Side-chain swaps in a minibinder for a microsporidian bis(5'-adenosyl)-triphosphatase

The target was bis(5'-adenosyl)-triphosphatase from Microsporidia.

Target sequence: MKFGHIDIPEGHVVVKTANSFVFVNIRPFLRYHLLISPIRITKTLRDMTEAETADLFNTGKVCMKALEFYAKDFTMTLQDGEAAGQTVPHVHIHLIPRLPNDLKVNNDIYRKGALECNYDDDDRVRLNRSFEEMSKEASYLREKFLPYFQQDQFK

Starting binder sequence: GRADMQRRLDRMDNQLMWMEYYLNALGDEPSEERRAAEERYERVRDEFYALLDEAEAEHGEAAFRRFRQRQ

Computed backbone of the complex, before any changes:
Amino acid sequence: MKFGHIDIPEGHVVVKTANSFVFVNIRPFLRYHLLISPIRITKTLRDMTEAETADLFNTGKVCMKALEFYAKDFTMTLQDGEAAGQTVPHVHIHLIPRLPNDLKVNNDIYRKGALECNYDDDDRVRLNRSFEEMSKEASYLREKFLPYFQQDQFK
Amino acid sequence: GRADMQRRLDRMDNQLMWMEYYLNALGDEPSEERRAAEERYERVRDEFYALLDEAEAEHGEAAFRRFRQRQ
């Protein structure tokens, strides 16, 4: 799968729908921080078709249901365009499961560029995960997501 | 200003993260694609550290310490 110009290995993809794909994050803000993108490389949400837009947000919704084993609350954000903090020119949703007291300052996750930065609320560097760690998480989540994504083939 | 330099450095750091991911996905076998990607990565990395040096000289090291920890 392509995320902008970047090849996402199949081992990092959790699920693929008719128009979208879900993949694990190399630098998650919190546990199970997923990225969801349309399969077609579209730079802005405005350029997506109705079917693509509906599929993108429905995929996010179904991911939330599939993640209920871990969390009941979620932050879901989309930064459309460079001024909003988009760094890869491809529409993507950040889907982040939330737990009580998971952040020292809850609003830190909403500040401009927070999800593109490698820092948490104490200026600690978020570590890039190894490909092996990412593949293990993707494999685990693929199994958990299976009952919820039955209309498309598994990846 | 300080905040502007932090935003520029954050953007470049994110670019470097994706370039590292891309290089990792290519594997270790020599190729023209890998060589070109390595050259692009090195240029952005050099620009990042040059900007970081400038930012530290202008605004002090404390405000930019997090960018030194990416190594």
């Amino acid at each position: 799968m392509k995320f902008g110009h970047i090849d996402i290995p199949e081992g990092h993809v959790v699920v693929k729908t008719a128009n979208s794909f879900v993949f694990v994050n190399i630098r998650p803000f919190l546990r199970y921080h997923l990225l969801i993108s349309p399969i077609r490389i579209t730079k802005t949400l405005r350029d997506m078709t109705e079917a693509e837009t509906a599929d993108l947000f429905n995929t996010g919704k179904v991911c939330m249901k599939a993640l209920e084993f871990y969390a009941k609350d979620f932050t879901m954000t989309l930064q459309d365009g460079e001024a909003a903090g988009q760094t890869v020119p491809h529409v993507h949703i950040h889907l982040i499961p939330r737990l009580p007291n998971d952040l020292k300052v809850n609003n830190d996750i909403y500040r401009k560029g927070a999800l593109e930065c490698n820092y948490d609320d104490d200026d600690r560097v978020r570590l890039n995960r190894s490909f092996e760690e990412m593949s293990k998480e993707a494999s685990y989540l693929r199994e958990k997501f299976l009952p919820y994504f039955q209309q498309d083939q598994f990846k | 200003g300080r905040a502007d330099m932090q935003r520029r450095l954050d953007r470049m750091d994110n670019q470097l993260m994706w370039m590292e991911y891309y290089l990792n996905a290519l594997g270790d076998e020599p190729s023209e694609e890998r060589r070109a990607a390595e050259e692009r990565y090195e240029r952005v990395r050099d620009e990042f550290y040059a900007l970081l040096d400038e930012a530290e000289a202008e605004h002090g090291e404390a405000a930019f310490r997090r960018f030194r920890q990416r190594q």

Nothing was measured in a laboratory: every structure was computed, and every outcome was judged from the predicted interface.

Step 1. The binder's first helix received Arg11 to Phe and Tyr22 to Glu, and its tail loop Arg66 to Tyr. On the target, Arg11 had formed a salt bridge with Glu82, Tyr22 had grazed His5, Ile6 and Asp7, and Arg66 had rested on Tyr119. Predicted affinity was higher, and the variant became the current lead. Phe11 lay against the target's Glu82 and Thr87, Glu22 hydrogen-bonded to His5 and touched Ile6, and Tyr66 met Arg124. Either the ring packing or the new hydrogen bond may have helped.

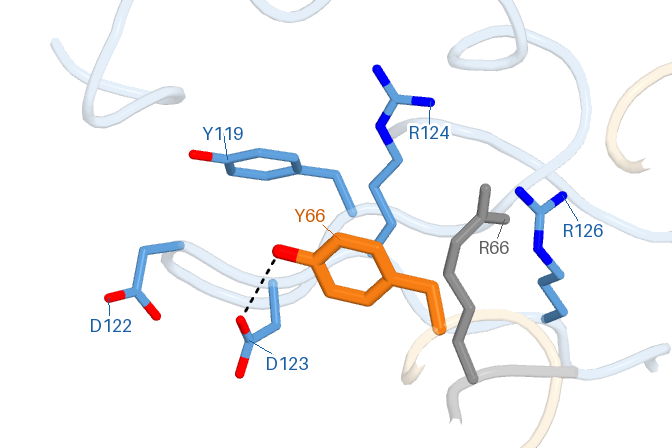
Arg66 to Tyr near the target's Tyr119, Arg124 and Arg126, with the old side chain gray, the new one orange and target residues blue. The close-ups each come from a single predicted structure, whose polar contacts are dashed; the text goes by what most predictions agree on, which may be fewer bonds.

Step 2. Phe11 to Gln, Asp13 to Leu and Asn14 to Asp altered the first helix. Phe11 had covered the target's Glu82 and Thr87, Asp13 had paired with Arg27 and Arg126, and Asn14 had hydrogen-bonded to Thr87. The variant scored below the current lead and was dropped. It could not be placed reliably on the target; losing the ring or the salt bridges was a plausible cause.

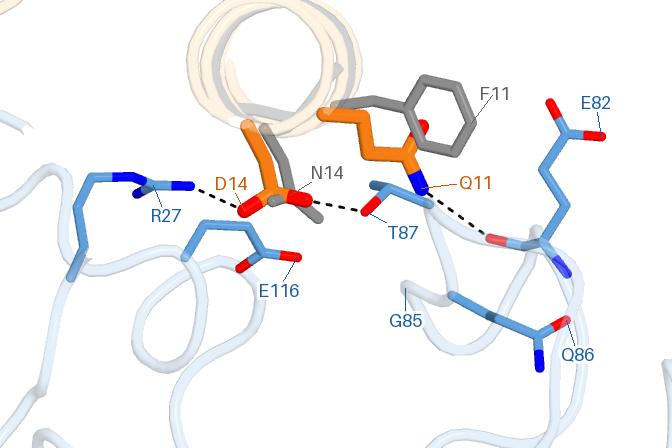
Asn14 to Asp and Phe11 to Gln near the target's Arg27, Glu82, Thr87 and Glu116.

Step 3. Gln15 to Asn shortened a first-helix side chain that leaned on the target's Thr87. Predicted binding was weaker, so Gln15 stayed. Asn barely reached Thr87, suggesting that the amide needed the longer stem.

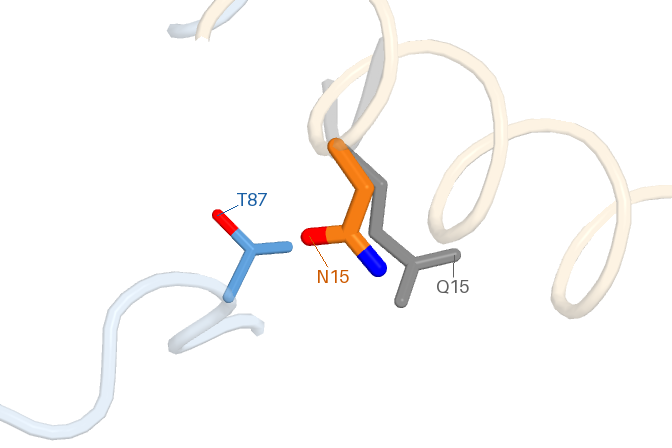
Gln15 to Asn beside the target's Thr87.

Step 4. Glu20 to Ser replaced a first-helix residue that hydrogen-bonded to the target's Asn128. Predicted affinity was essentially unchanged, and Glu20 was kept. Ser made no lasting contact, so the bond was probably worth little, as is common where water competes.

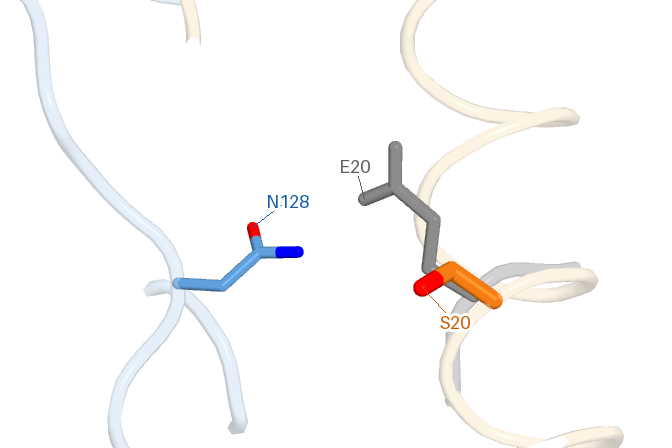
Glu20 to Ser beside the target's Asn128.

Step 5. Met17 to Ala trimmed a first-helix residue lying on the target's Ile26 and Arg27. The swap was expected to enhance affinity and entered the current lead. Ala17 still touched Arg27 and gained a backbone-mediated hydrogen bond with Asn128, while the binder's Trp18 now reached Ile26. The small side chain probably let the helix settle closer.

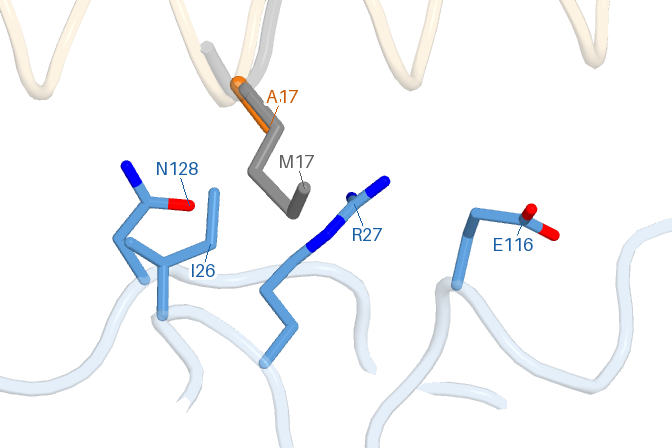
Met17 to Ala among the target's Ile26, Arg27, Glu116 and Asn128.

Step 6. Ala17 to Leu, Tyr21 to Phe and Asn24 to Gln ran along the first helix. Ala17 had adjoined the target's Arg27 and Asn128, and Asn24 its Phe131. Tyr21 had nestled among Ile6, Ile8, Pro9, Ile26, Phe131 and Met134, hydrogen-bonding to His12. Predicted binding was far weaker, and all three swaps were discarded. No dependable pose emerged. Leu may have crowded position 17, and Phe lacked the hydroxyl needed to bond with His12.

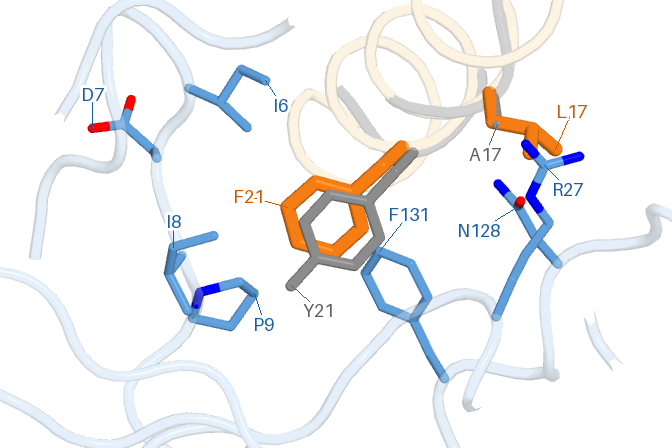
Tyr21 to Phe and Ala17 to Leu, overlaid on the earlier design's pose, near the target's Ile6, Ile8, Arg27, Asn128 and Phe131.

Step 7. Asn24 to Arg lengthened a first-helix residue in contact with the target's Phe131. The variant scored below the current lead, which stood. Arg24 also lay on Phe131; elsewhere, the binder's Asp13 stopped packing against Arg126 and its Gln69 met Val125. These shifts did not clearly explain the result.

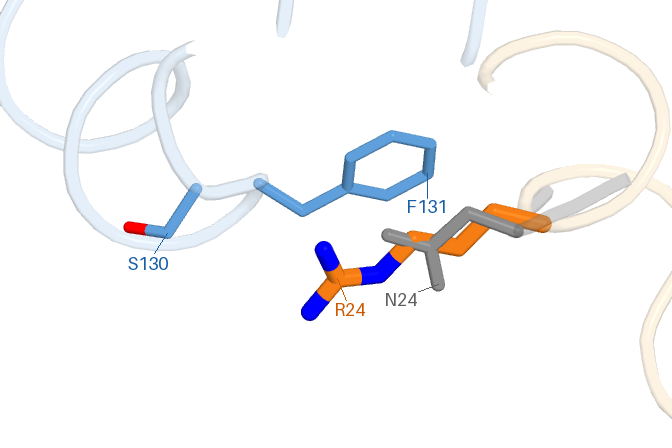
Asn24 to Arg beside the target's Ser130 and Phe131.

Step 8. Tyr21 to Phe was combined with Glu33 to Arg and Arg40 to Gln in the second helix. Tyr21 had occupied the hydrophobic pocket at the target's His12, Glu33 had sat near the like-charged Asp7, and Arg40 had brushed His5. Predicted affinity was much lower, and none was retained. The binding position became uncertain. As in step 6, the missing hydroxyl was a suspect, though it was not tested alone.

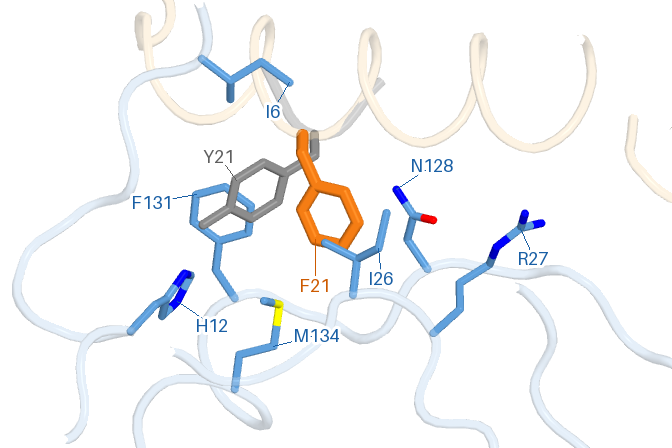
Tyr21 to Phe, overlaid on the earlier design's pose, among the target's Ile6, His12, Ile26, Phe131 and Met134.

Step 9. Ala25 to Val in the first helix accompanied Tyr66 to Arg and Gln69 to His in the tail. Ala25 had touched the target's Phe131, Tyr66 had lain on Arg124 and Arg126, and Gln69 had skimmed Arg124, Val125 and Leu127. Predicted binding was stronger, making this the current lead. Val25 spread across the target's Asp7, Pro9 and Phe131. The restored Arg66 returned to Tyr119, His69 packed against Val125 and Leu127, and both hydrogen-bonded to Asn118, as did the binder's Asp13, which gave up Arg126. Fuller packing and a better-anchored tail may both have contributed.

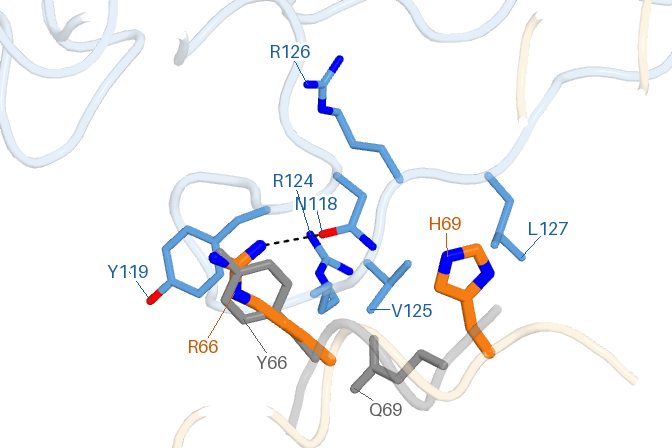
Tyr66 to Arg and Gln69 to His near the target's Asn118, Tyr119, Val125 and Leu127.

Step 10. Phe11 to Ala and Trp18 to Tyr in the first helix joined His69 to Lys in the tail. Phe11 had covered the target's Glu82 and Gly85 through Thr87; Trp18 had contacted Phe3, Ile6, Ile26, Leu35 and Val88; His69 had held Asn118, Val125 and Leu127. The variant scored far below the current lead and was set aside. The binder shifted, Ala11 scarcely touched Thr87, Tyr18 missed Leu35, and Lys69 only grazed the target. Smaller side chains at 11 and 18 probably left surface uncovered, although the tail also lost its grip.

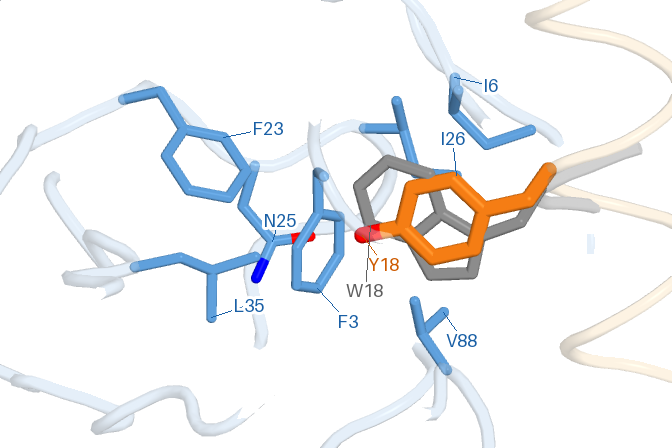
Trp18 to Tyr among the target's Phe3, Ile6, Ile26, Leu35 and Val88.

Step 11. Ala17 to Asn and Tyr21 to Phe in the first helix came with His69 to Asn in the tail. The old residues had engaged the target's Arg27 and Asn128, the His12 pocket, and Asn118, Val125 and Leu127, respectively. The set was expected to reduce affinity sharply and was not adopted. No convincing complex was obtained, again consistent with a need for the hydroxyl at 21 or for little bulk at 17.

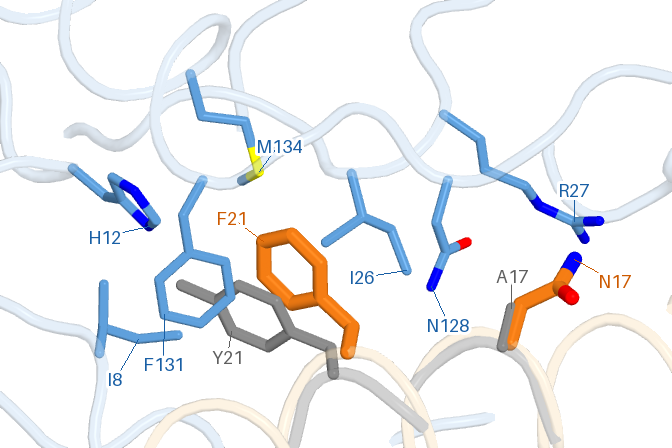
Tyr21 to Phe and Ala17 to Asn, overlaid on the earlier design's pose, near the target's His12, Ile26, Arg27 and Asn128.

Step 12. Ala63 to Pro changed a tail residue with no persistent target contact. The variant scored level with the current lead, and Ala63 remained. Pro also stayed clear of the target, and its backbone restraint apparently mattered little.

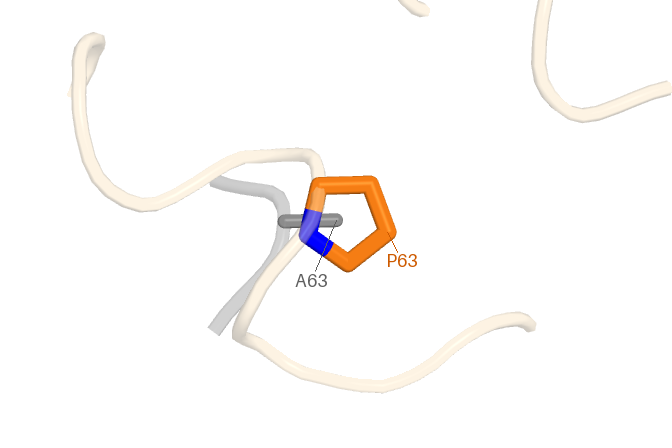
Ala63 to Pro, with no target residue close enough to draw.

Step 13. Glu22 to Arg and Val25 to Ile in the first helix were paired with Arg40 to Ser in the second. Glu22 had hydrogen-bonded to the target's His5, Val25 had fitted against Asp7, Pro9 and Phe131, and Arg40 had just reached His5. Predicted affinity was far lower, leaving the current lead in place. The pose was unreliable, so charge reversal at 22 and crowding at 25 were only possible explanations.

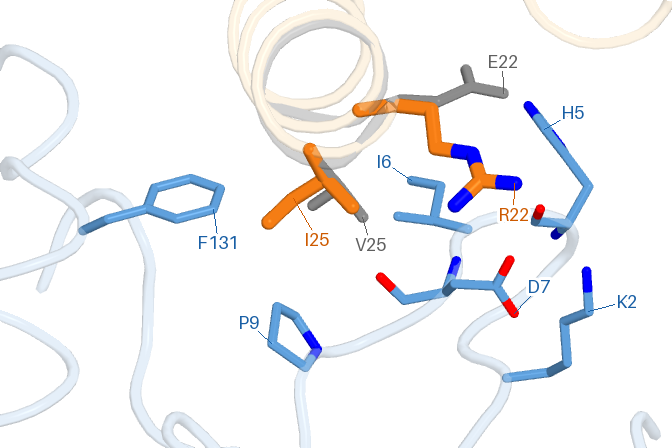
Val25 to Ile and Glu22 to Arg, overlaid on the earlier design's pose, near the target's His5, Asp7, Pro9 and Phe131.

Step 14. The first helix received Arg7 to Gln, Ala17 to Val and Glu20 to Gly. Arg7 had lain against the target's like-charged Lys112, Ala17 had met Arg27 and Asn128, and Glu20 had barely touched Asn128. Predicted binding was much weaker, and the swaps were abandoned. Gln7 stayed on Lys112 and Gly20 had no steady partner. Val17 touched Ile26 and Asn128 without the backbone hydrogen bond, and the binder's Asp13 and His69 lost their bonds to Asn118. Val may have propped the helix away, and both Val and Gly favor helices less than the residues they replaced.

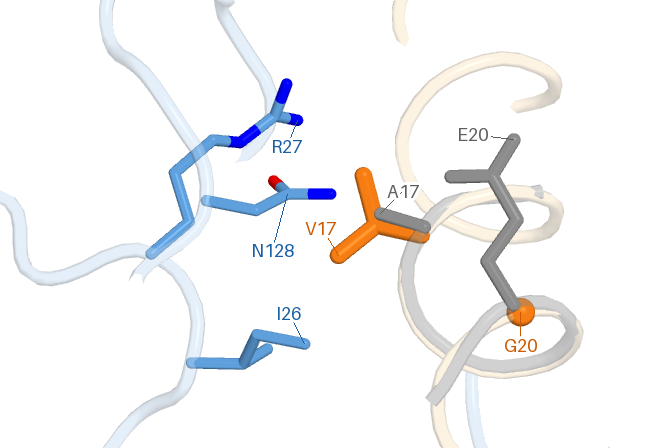
Ala17 to Val and Glu20 to Gly near the target's Ile26, Arg27 and Asn128.

Step 15. Asn14 to Asp and Asn24 to Arg changed the first helix. Asn14 had hydrogen-bonded to the target's Arg27 and Thr87, and Asn24 had rested on Phe131. The pair scored above the current lead and was carried forward. Asp14 kept the Thr87 bond and formed a salt bridge with Arg27, Arg24 stayed on Phe131, and the binder's His69 lost its bond to Asn118. The salt bridge was the likelier benefit, since Arg24 alone had fared worse on an earlier lead. Asp14 had also featured in the setback of step 2, but there Phe11 and Asp13 had been replaced too.

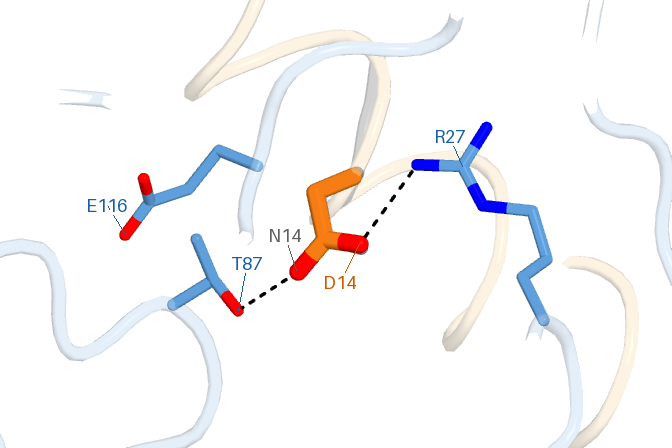
Asn14 to Asp among the target's Arg27, Thr87 and Glu116.

Step 16. Ala63 to Pro was tried on the updated lead, where this tail residue still had no regular target partner. Predicted affinity hardly moved, and the swap was left out. Pro again made no lasting contact, which probably explained its neutrality.

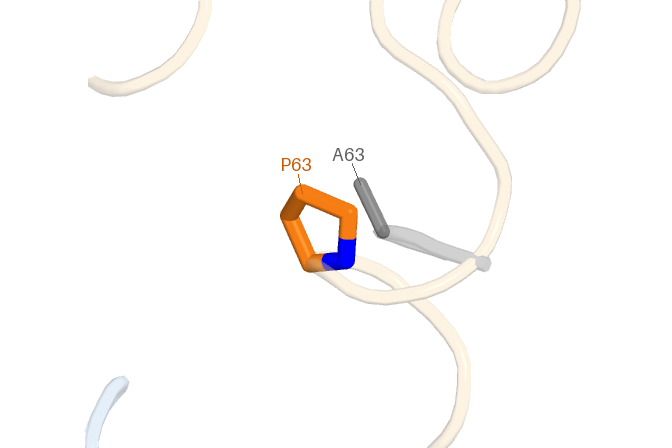
Ala63 to Pro, with no target residue within drawing distance.

The design from step 15 was the best overall, with a confidently modelled interface and much stronger predicted binding than the starting binder.

Final binder sequence: GRADMQRRLDFMDDQLAWMEYELRVLGDEPSEERRAAEERYERVRDEFYALLDEAEAEHGEAAFRRFRHRQ

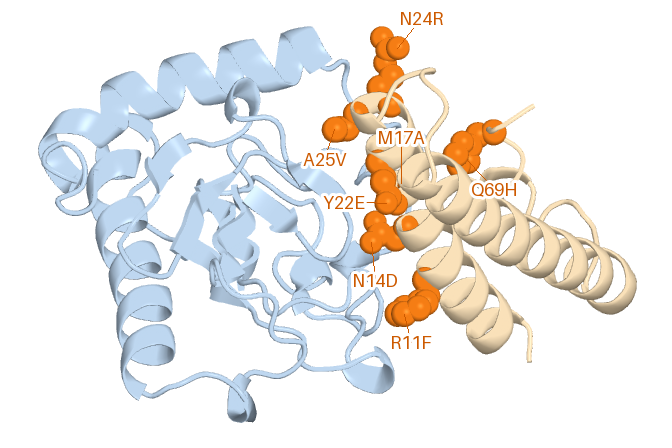
The final complex, with the target pale blue, the binder pale orange and side chains that differ from the start as orange spheres.

The predictions favored a binder whose first helix carried most of the interface. Its Trp18 filled the hydrophobic patch around the target's Phe3, Leu35 and Val88, and its Tyr21 combined nonpolar packing with a hydrogen bond to His12. Position 17 did best as a small Ala, and position 15 with the reach of Gln. The favored combinations also placed Asp13 and Asp14 against the target's Arg27, a ring at 11 over Thr87, Glu22 by Ile6, Val25 against Pro9 and Phe131, and the tail's Arg66 and His69 along the loop from Asn118 to Leu127. Binder positions 20 and 63 tolerated Ser and Pro, respectively. The predictions argued against added bulk at 17, loss of the hydroxyl at 21, smaller residues at 11 and 18, and a positive charge at 22, although most of these warnings came from swaps made in combination.